A lysine projects from one of the target's helices into the middle of the binding site, with other basic side chains nearby and a hydrophobic patch alongside. The target is a type II toxin-antitoxin system toxin of the RelE/ParE family, or possibly one domain of it, from a Thermoproteota archaeon. The binder is a nanobody (VHH) of 114 residues.

Target sequence: MNERPKFKLFATESFLKDLERVPKEVKRRIKQRIQEIREDPFREERVREYKNVFKTRIGDYRLAYRVEEDSIILIIVEKRGKIYEELKRRLKGH

Starting nanobody: QVQLVETGGGLVQPGGSLRLSCTASGFIDDVSWMTWYRQAPGKQRELVAVIWGDGGSTNYTDSVRGRFTISRDNTKNMVYLQMNSLKPEDTAVYYCNVDDSDSWGQGTQVTVSS

The two are predicted to dock like this:
Amino acid sequence: MNERPKFKLFATESFLKDLERVPKEVKRRIKQRIQEIREDPFREERVREYKNVFKTRIGDYRLAYRVEEDSIILIIVEKRGKIYEELKRRLKGH
Amino acid sequence: QVQLVETGGGLVQPGGSLRLSCTASGFIDDVSWMTWYRQAPGKQRELVAVIWGDGGSTNYTDSVRGRFTISRDNTKNMVYLQMNSLKPEDTAVYYCNVDDSDSWGQGTQVTVSS
């Protein structure tokens, strides 16, 4: 008997660009955090300006994602201090 | 440790095509991202393409966009790079990687020459 199906994970093209600029040690922590998010995507801090958008801290970096039905959409990973402006740009019209 | 084996390189004329393959021994889940890098003599290794998990999100360096296509087959732990419209500046040793780890294969040589 199966529990709930796992959330499907998607990454935006912009997220993949972000990941390129992240130091290698932080990339390992990002992968580990994404695995944890998949287990319970609603545990993280909500970004109240947007429906079903959440964020988490990974050292000096912040990762934000949206939860839609059975999917998690990875939107941004960026150093703190820049994330709000960039998040607004990426989520405009979404 | 992840072991990586790149194949499919060769000598081809400008405008030709090649398909590179990479087998990853330790890559398992759909959270992983797979990359192709290349390194020409005397230059630093550069990113060519990245593909995310099983969802197929991709990104490419500008010089190959529209000519190269990265893909993966999770059932075989394989990642591919279809290279079309090859140019002399594409000459390099091509490497794949998983999660931008410190593990590297031997790479596969691509030579584009008339």

Every structure and binding outcome here is computed, and none is measured. Residues are numbered sequentially along each chain, without an antibody numbering scheme.

That lysine is the target's Lys31, and at the start the nanobody's CDR1 and CDR3 both meet it. CDR2 lies against the target's strand from Lys8 to Ala11 and the neighboring helix carrying Leu16. Each trial modifies the incumbent, meaning the best design so far, and is compared with it. Substitutions are always in the nanobody.

## Trial 1: Asp30Glu and Trp52Tyr

The variant with Asp30Glu and Trp52Tyr is predicted to bind more tightly than the starting design. In CDR1, Glu30 keeps the salt bridge that aspartate makes with the target's Arg38, and its longer side chain also packs against that arginine. In CDR2, Tyr52 touches the same target residues as the tryptophan: Phe10, Ala11, Leu16 and Leu74. Better reach at 30 or a better ring fit at 52 could be responsible, but the trial cannot separate them. Both substitutions enter the incumbent.

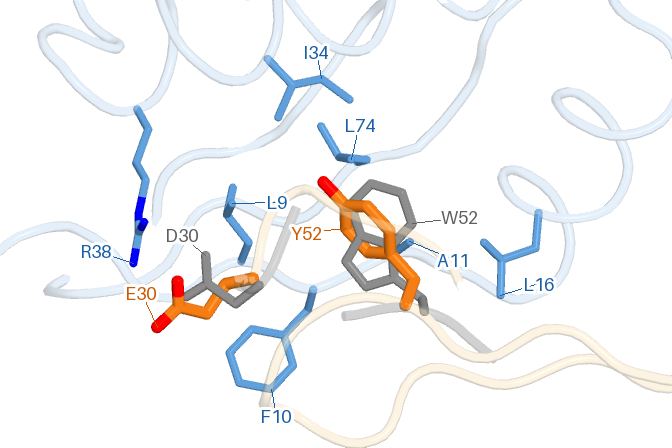
Asp30Glu and Trp52Tyr near the target's Arg38, Phe10, Ala11, Leu16 and Leu74, with old side chains in gray, new ones in orange and target residues in blue. Throughout, dashed lines are the polar contacts of just the one model drawn; only those that persist from model to model count as bonds in the text.

## Trial 2: Asp99Ser

The computed binding call for Asp99Ser is no real change. This CDR3 position still packs against the target's Lys31, but neutral serine gives up the salt bridge. Elsewhere, the nanobody's Asp54 picks up contact with the target's Lys8 and hydrogen bonds to the backbone of Leu9. These may offset the loss, or the bridge may simply be worth little. Asp99 stays.

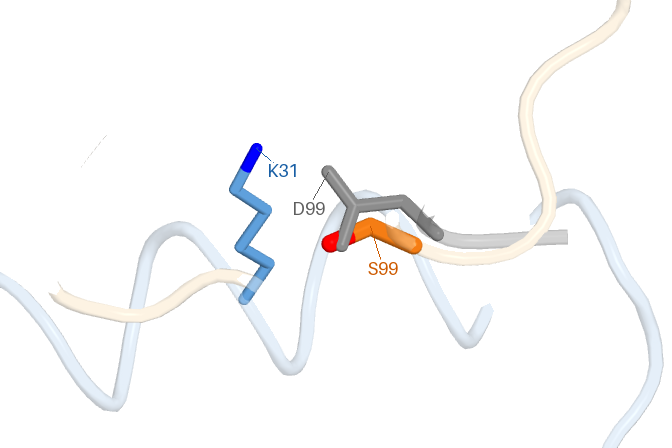
Asp99Ser beside the target's Lys31.

## Trial 3: Ser101Trp

The predicted effect of Ser101Trp on binding is unfavorable. Serine at this CDR3 position only grazes the target's Lys24, and the much larger indole does no more. The contacts do not explain the loss, though a bulky ring with no partner might disturb the loop. The incumbent keeps Ser101.

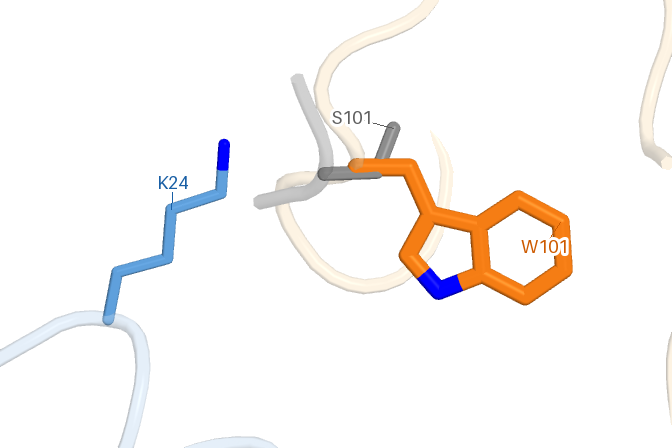
Ser101Trp near the target's Lys24.

## Trial 4: Ser32Asp

Once Ser32Asp is made, the modelled interaction with the target is strengthened. The CDR1 serine's hydrogen bond to the target's Lys31 becomes a salt bridge, placing another negative charge beside the lysine's ammonium group. The nanobody's Asp54 also gains contact with the target's Lys8 and hydrogen bonds to the Leu9 backbone. Those Asp54 contacts appear in trial 2 without a net gain, so the new charge pair is the likelier cause. Asp32 is carried forward.

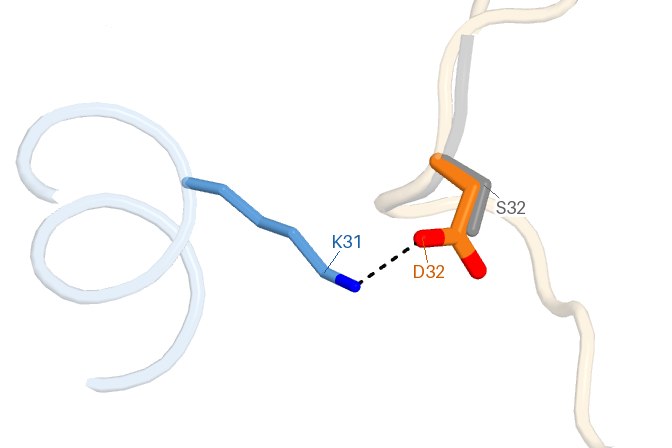
Ser32Asp beside the target's Lys31.

## Trial 5: Asp100Ala

The Asp100Ala variant is expected to bind far less tightly than the incumbent. Asp100 in CDR3 both packs against the target's Lys27 and forms a salt bridge with it. With alanine there, the complex has no reliable predicted arrangement, so new contacts cannot be read. A methyl group offers no charge and little reach, which suggests that this pair helps anchor CDR3. Asp100 is retained.

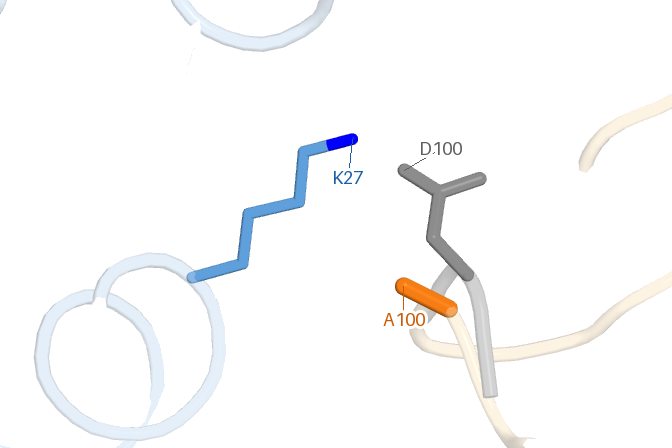
Asp100Ala near the target's Lys27, with the variant laid onto the earlier design's pose.

## Trial 6: Asp29Pro and Trp33Leu

For Asp29Pro with Trp33Leu, the predicted binding call is a large loss. Both positions are in CDR1. Asp29 has no consistent target contact in the incumbent, whereas Trp33 lies against the target's Leu19, Lys27 and Lys31. The variant fails to settle into a dependable pose. Leucine may be too small to replace the indole, and proline may distort the loop, but their effects cannot be told apart. Neither is kept.

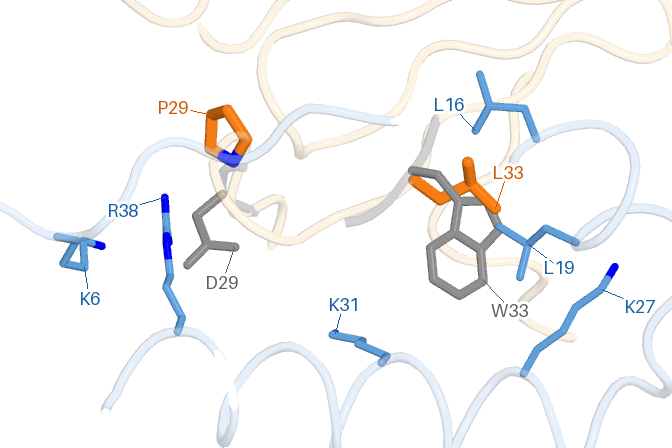
Asp29Pro and Trp33Leu, laid onto the earlier design's pose, with target residues including Leu19, Lys27, Lys31 and Arg38.

## Trial 7: Tyr52Phe

Tyr52Phe has a favorable computed effect on binding. In the incumbent, Tyr52 rests on the target's Leu9, Phe10, Ala11 and Leu74. Phenylalanine keeps all of these and adds Ile34. The side chains differ only by a hydroxyl, and burying a polar group among nonpolar neighbors is costly, so the bare ring probably suits this patch better. Phe52 joins Glu30 and Asp32 in the incumbent.

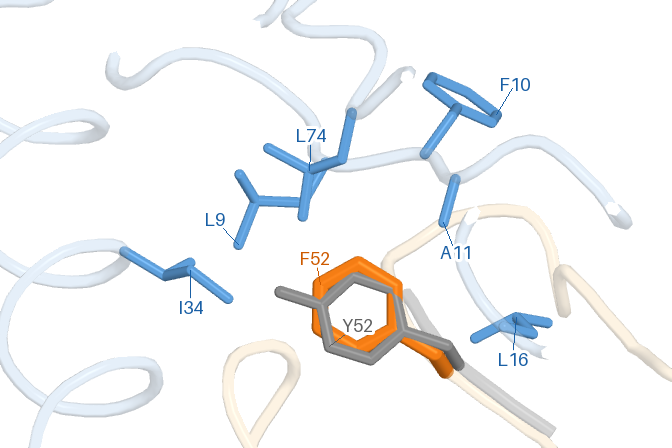
Tyr52Phe among the target's Leu9, Phe10, Ala11, Leu16, Ile34 and Leu74.

## Trial 8: Trp33Tyr

With Trp33Tyr in place, the predicted interaction is badly undermined. Tyrosine still reaches the target's Leu19 but loses the packing against Lys27 and Lys31, and the nanobody's Val31 comes off the target's Ile34. Glu30 gains packing on the target's Arg38 and Asn59 a hydrogen bond to its Glu20, evidently without making up the difference. Lysines have long hydrocarbon stems, and the broad indole seems to cover them as a single ring cannot. Trp33 stays.

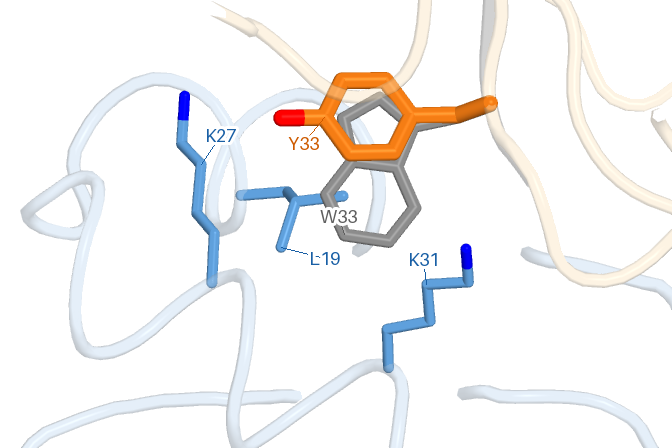
Trp33Tyr with the target's Leu19, Lys27 and Lys31.

## Trial 9: Trp33Thr and Thr58Gln

The variant carrying Trp33Thr and Thr58Gln should, by prediction, bind much more weakly than the incumbent. Thr33 only brushes the target's Leu19 and misses both lysines. In CDR2, Thr58 makes glancing contact with the target's Glu13 and Leu16, and glutamine keeps only the touch on Leu16. The nanobody's Val31 also leaves the target's Ile34, while Asn59 and Arg65 draw away from its Lys17. Losing the indole is the probable main cause, given trial 8, although neither substitution is tested alone. Both are dropped.

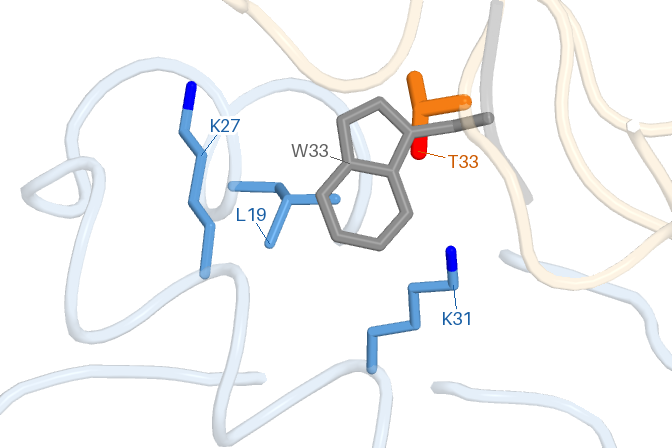
Trp33Thr with the target's Leu19, Lys27 and Lys31.

## Trial 10: Asn59Ser

The modelled binding call for Asn59Ser is a large loss. Asn59 in CDR2 packs against the target's helical residues Glu13, Leu16 and Lys17. Serine instead touches the target's Ala11 and hydrogen bonds to its backbone, and the whole nanobody shifts.

New contacts form, including Trp33 with the target's Ile34 and Asp54 with its Arg38. However, Glu30 loses its salt bridge to Arg38, and Val31 leaves the target's Leu9 and Ile34. The asparagine appears to hold the nanobody in register against the helix, which a shorter side chain may be unable to do. Asn59 is retained.

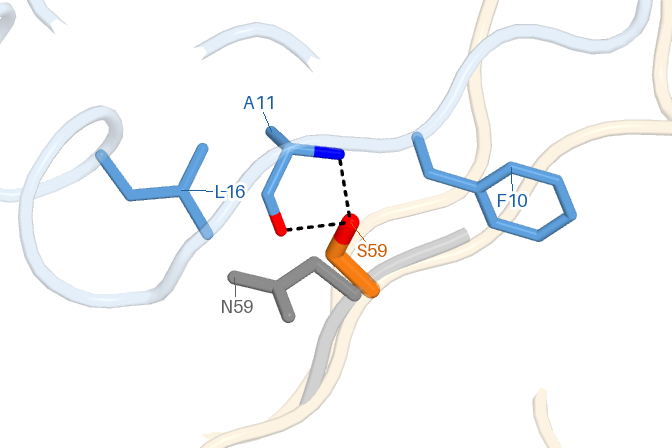
Asn59Ser near the target's Phe10, Ala11 and Leu16, with the old binder laid onto the new pose.

## Trial 11: Asp54Ser

The predicted effect of Asp54Ser on binding is essentially null. Like aspartate, serine at this CDR2 position packs on the target's Lys8 and hydrogen bonds to the backbone of Leu9, including a bond from its own backbone. It adds some packing on Leu9. Main-chain pairing with a strand needs no charged side chain, which may explain the tolerance. The incumbent keeps Asp54.

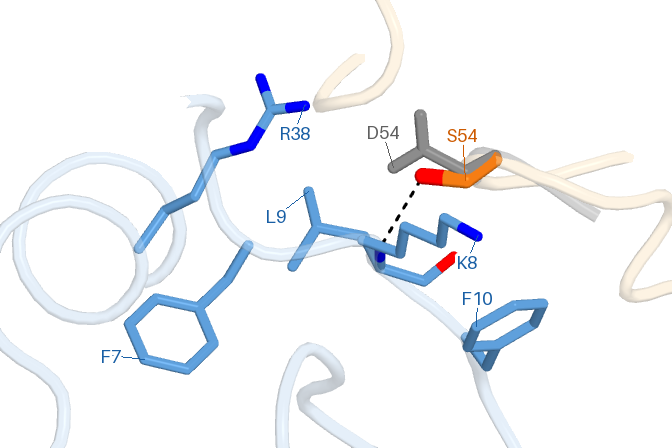
Asp54Ser with the target's Phe7, Lys8, Leu9, Phe10 and Arg38.

## Trial 12: Asp102Glu

After Asp102Glu, the computed interaction remains about as strong as the incumbent's. Asp102 in CDR3 forms a salt bridge with the target's Lys24, which the longer glutamate hardly reaches. Losing that bridge at no evident cost suggests it contributes little, as is common for charge pairs exposed to water. Asp102 stays.

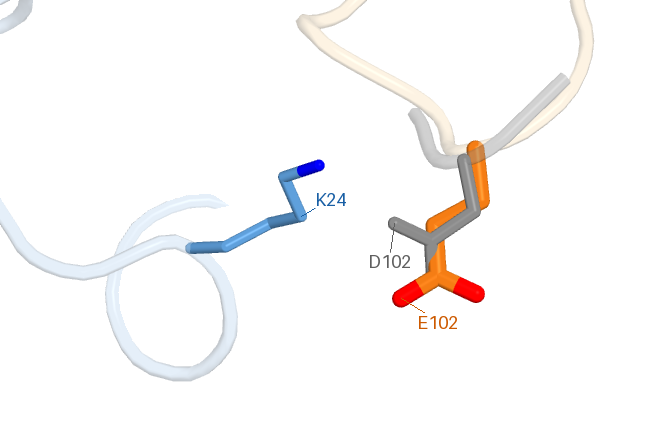
Asp102Glu near the target's Lys24.

## Trial 13: Val31Thr and Phe52Tyr

The variant combining Val31Thr and Phe52Tyr is expected to bind far less tightly than the incumbent. The nanobody's Val31 in CDR1 packs on the target's Leu9, Ile34 and Gln35, sharing the first two with Phe52. After the substitutions, no trustworthy pose emerges.

Each adds a hydroxyl to the same largely nonpolar patch. This variant differs from the incumbent after trial 4 only by Thr31, and that design holds its pose with Tyr52, so threonine is the likely cause of the collapse. It matches valine's shape but replaces a methyl with a polar group. Neither substitution is kept.

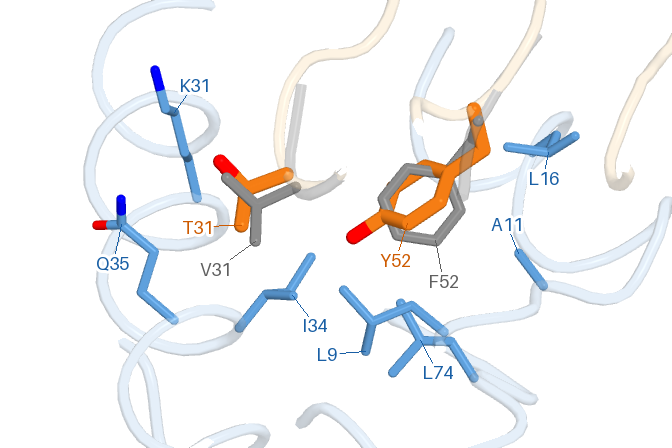
Val31Thr and Phe52Tyr, laid onto the earlier design's pose, among the target's Leu9, Ala11, Leu16, Lys31, Ile34, Gln35 and Leu74.

## Trial 14: Phe52Ser

Phe52Ser draws a predicted binding call of a large loss. It removes the ring that covers the target's Leu9, Phe10, Ala11, Ile34 and Leu74, and the model can no longer place the nanobody with confidence. A small polar side chain presumably leaves this hydrophobic patch unfilled. Phe52 stays.

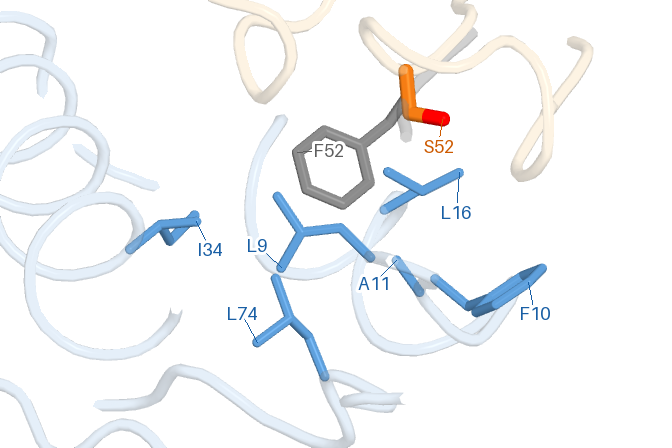
Phe52Ser, laid onto the earlier design's pose, among the target's Leu9, Phe10, Ala11, Leu16, Ile34 and Leu74.

## Trial 15: Phe52Met and Asn59Gly

The computed effect of Phe52Met with Asn59Gly is unfavorable. Of the phenylalanine's target contacts, methionine keeps only Leu9. Gly59 gives up the packing on the target's helix and merely skims Ala11 and Leu16. The nanobody shifts, and as in trial 10, Glu30 loses the target's Arg38 while Val31 loses its Leu9 and Ile34.

The resemblance suggests that shortening residue 59 permits the shift, though neither substitution is isolated. The contacts do not show why this pair costs less than Asn59Ser alone. The incumbent is unchanged.

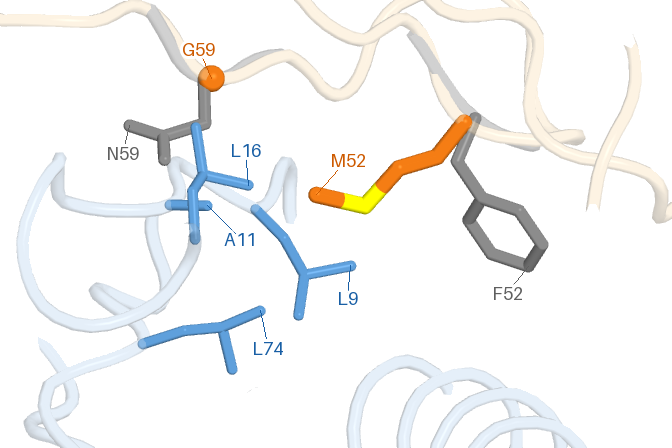
Phe52Met and Asn59Gly near the target's Leu9, Ala11, Leu16 and Leu74, with the old binder laid onto the new pose.

## Trial 16: Ser101Thr

Once Ser101Thr is made, the predicted interaction is preserved at about the incumbent's level. Threonine, like serine, has only a faint contact with the target's Lys24. The extra methyl seems small enough for the loop to accommodate, but finds nothing to pack against. Ser101 is retained.

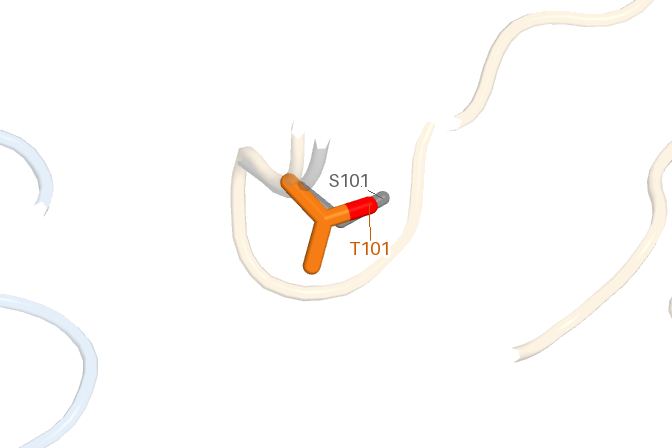
Ser101Thr, with no target residue close enough to be drawn.

## Trial 17: Ser101Pro

The Ser101Pro variant is predicted to bind far less tightly than the incumbent. Proline packs on the target's Lys24, which serine only grazes, but neighboring contacts rearrange. The nanobody's Asp99 leaves the target's Lys31 for a salt bridge with Lys27, Trp33 gains the target's Ile30, and Val31 loses its Ile34. Proline restricts the backbone and lacks an amide hydrogen, so it probably reshapes CDR3. That wider disturbance is a likelier cause than the lost Lys31 bridge alone, which trial 2 tolerates. Ser101 stays.

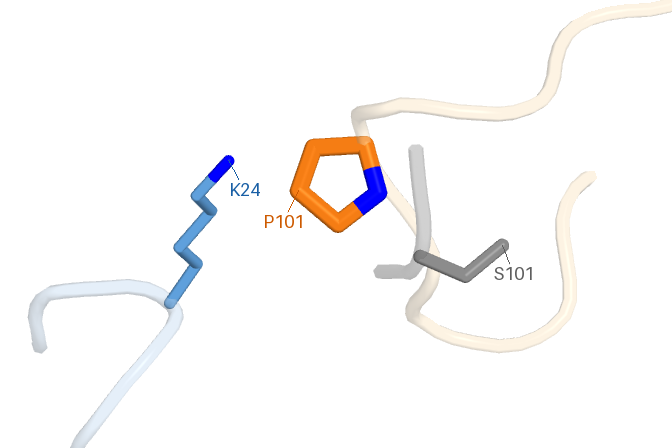
Ser101Pro beside the target's Lys24.

## The final design

The best design is the incumbent from trial 7, which differs from the start by Asp30Glu, Ser32Asp and Trp52Phe. It is predicted to bind far better than the starting nanobody, and its modelled interface is confident.

Final nanobody: QVQLVETGGGLVQPGGSLRLSCTASGFIDEVDWMTWYRQAPGKQRELVAVIFGDGGSTNYTDSVRGRFTISRDNTKNMVYLQMNSLKPEDTAVYYCNVDDSDSWGQGTQVTVSS

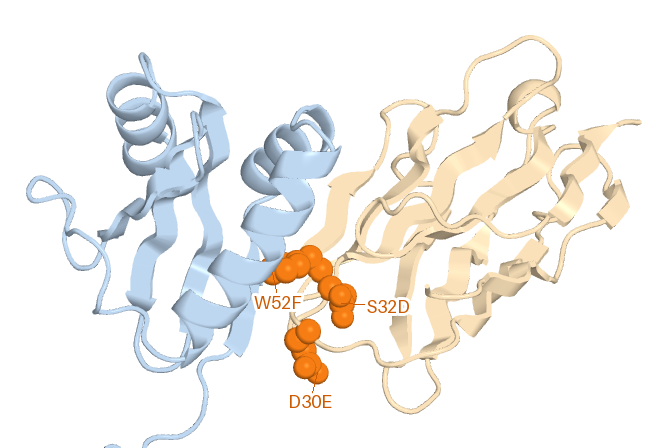
The whole final complex, with the target in pale blue, the nanobody in pale orange and the side chains that differ from the start as orange spheres.

## What this target wants

The predictions favor a nonpolar core bordered by well-placed acids. In the core, the nanobody's Phe52 and Val31 cover the target's patch around Leu9 and Ile34, while Trp33 spans its Leu19, Lys27 and Lys31. Position 52 does best with a plain aromatic ring, 31 with a hydrophobic side chain, and 33 with the full indole. Asn59 appears to keep the nanobody aligned on the helix carrying the target's Leu16.

Among the acids, the clearest support is for Asp32 facing the target's Lys31 and Asp100 facing its Lys27. Glu30 pairs with the target's Arg38, though its own benefit is not isolated. The charges at 54 and 99, and the salt bridge from 102, look more dispensable.

The predictions argue against hydroxyls in the hydrophobic patch, smaller side chains at 33 or 59, and removing the acid at 100. At 101 they favor a small residue such as serine or threonine, and disfavor both tryptophan and proline even though the position scarcely meets the target.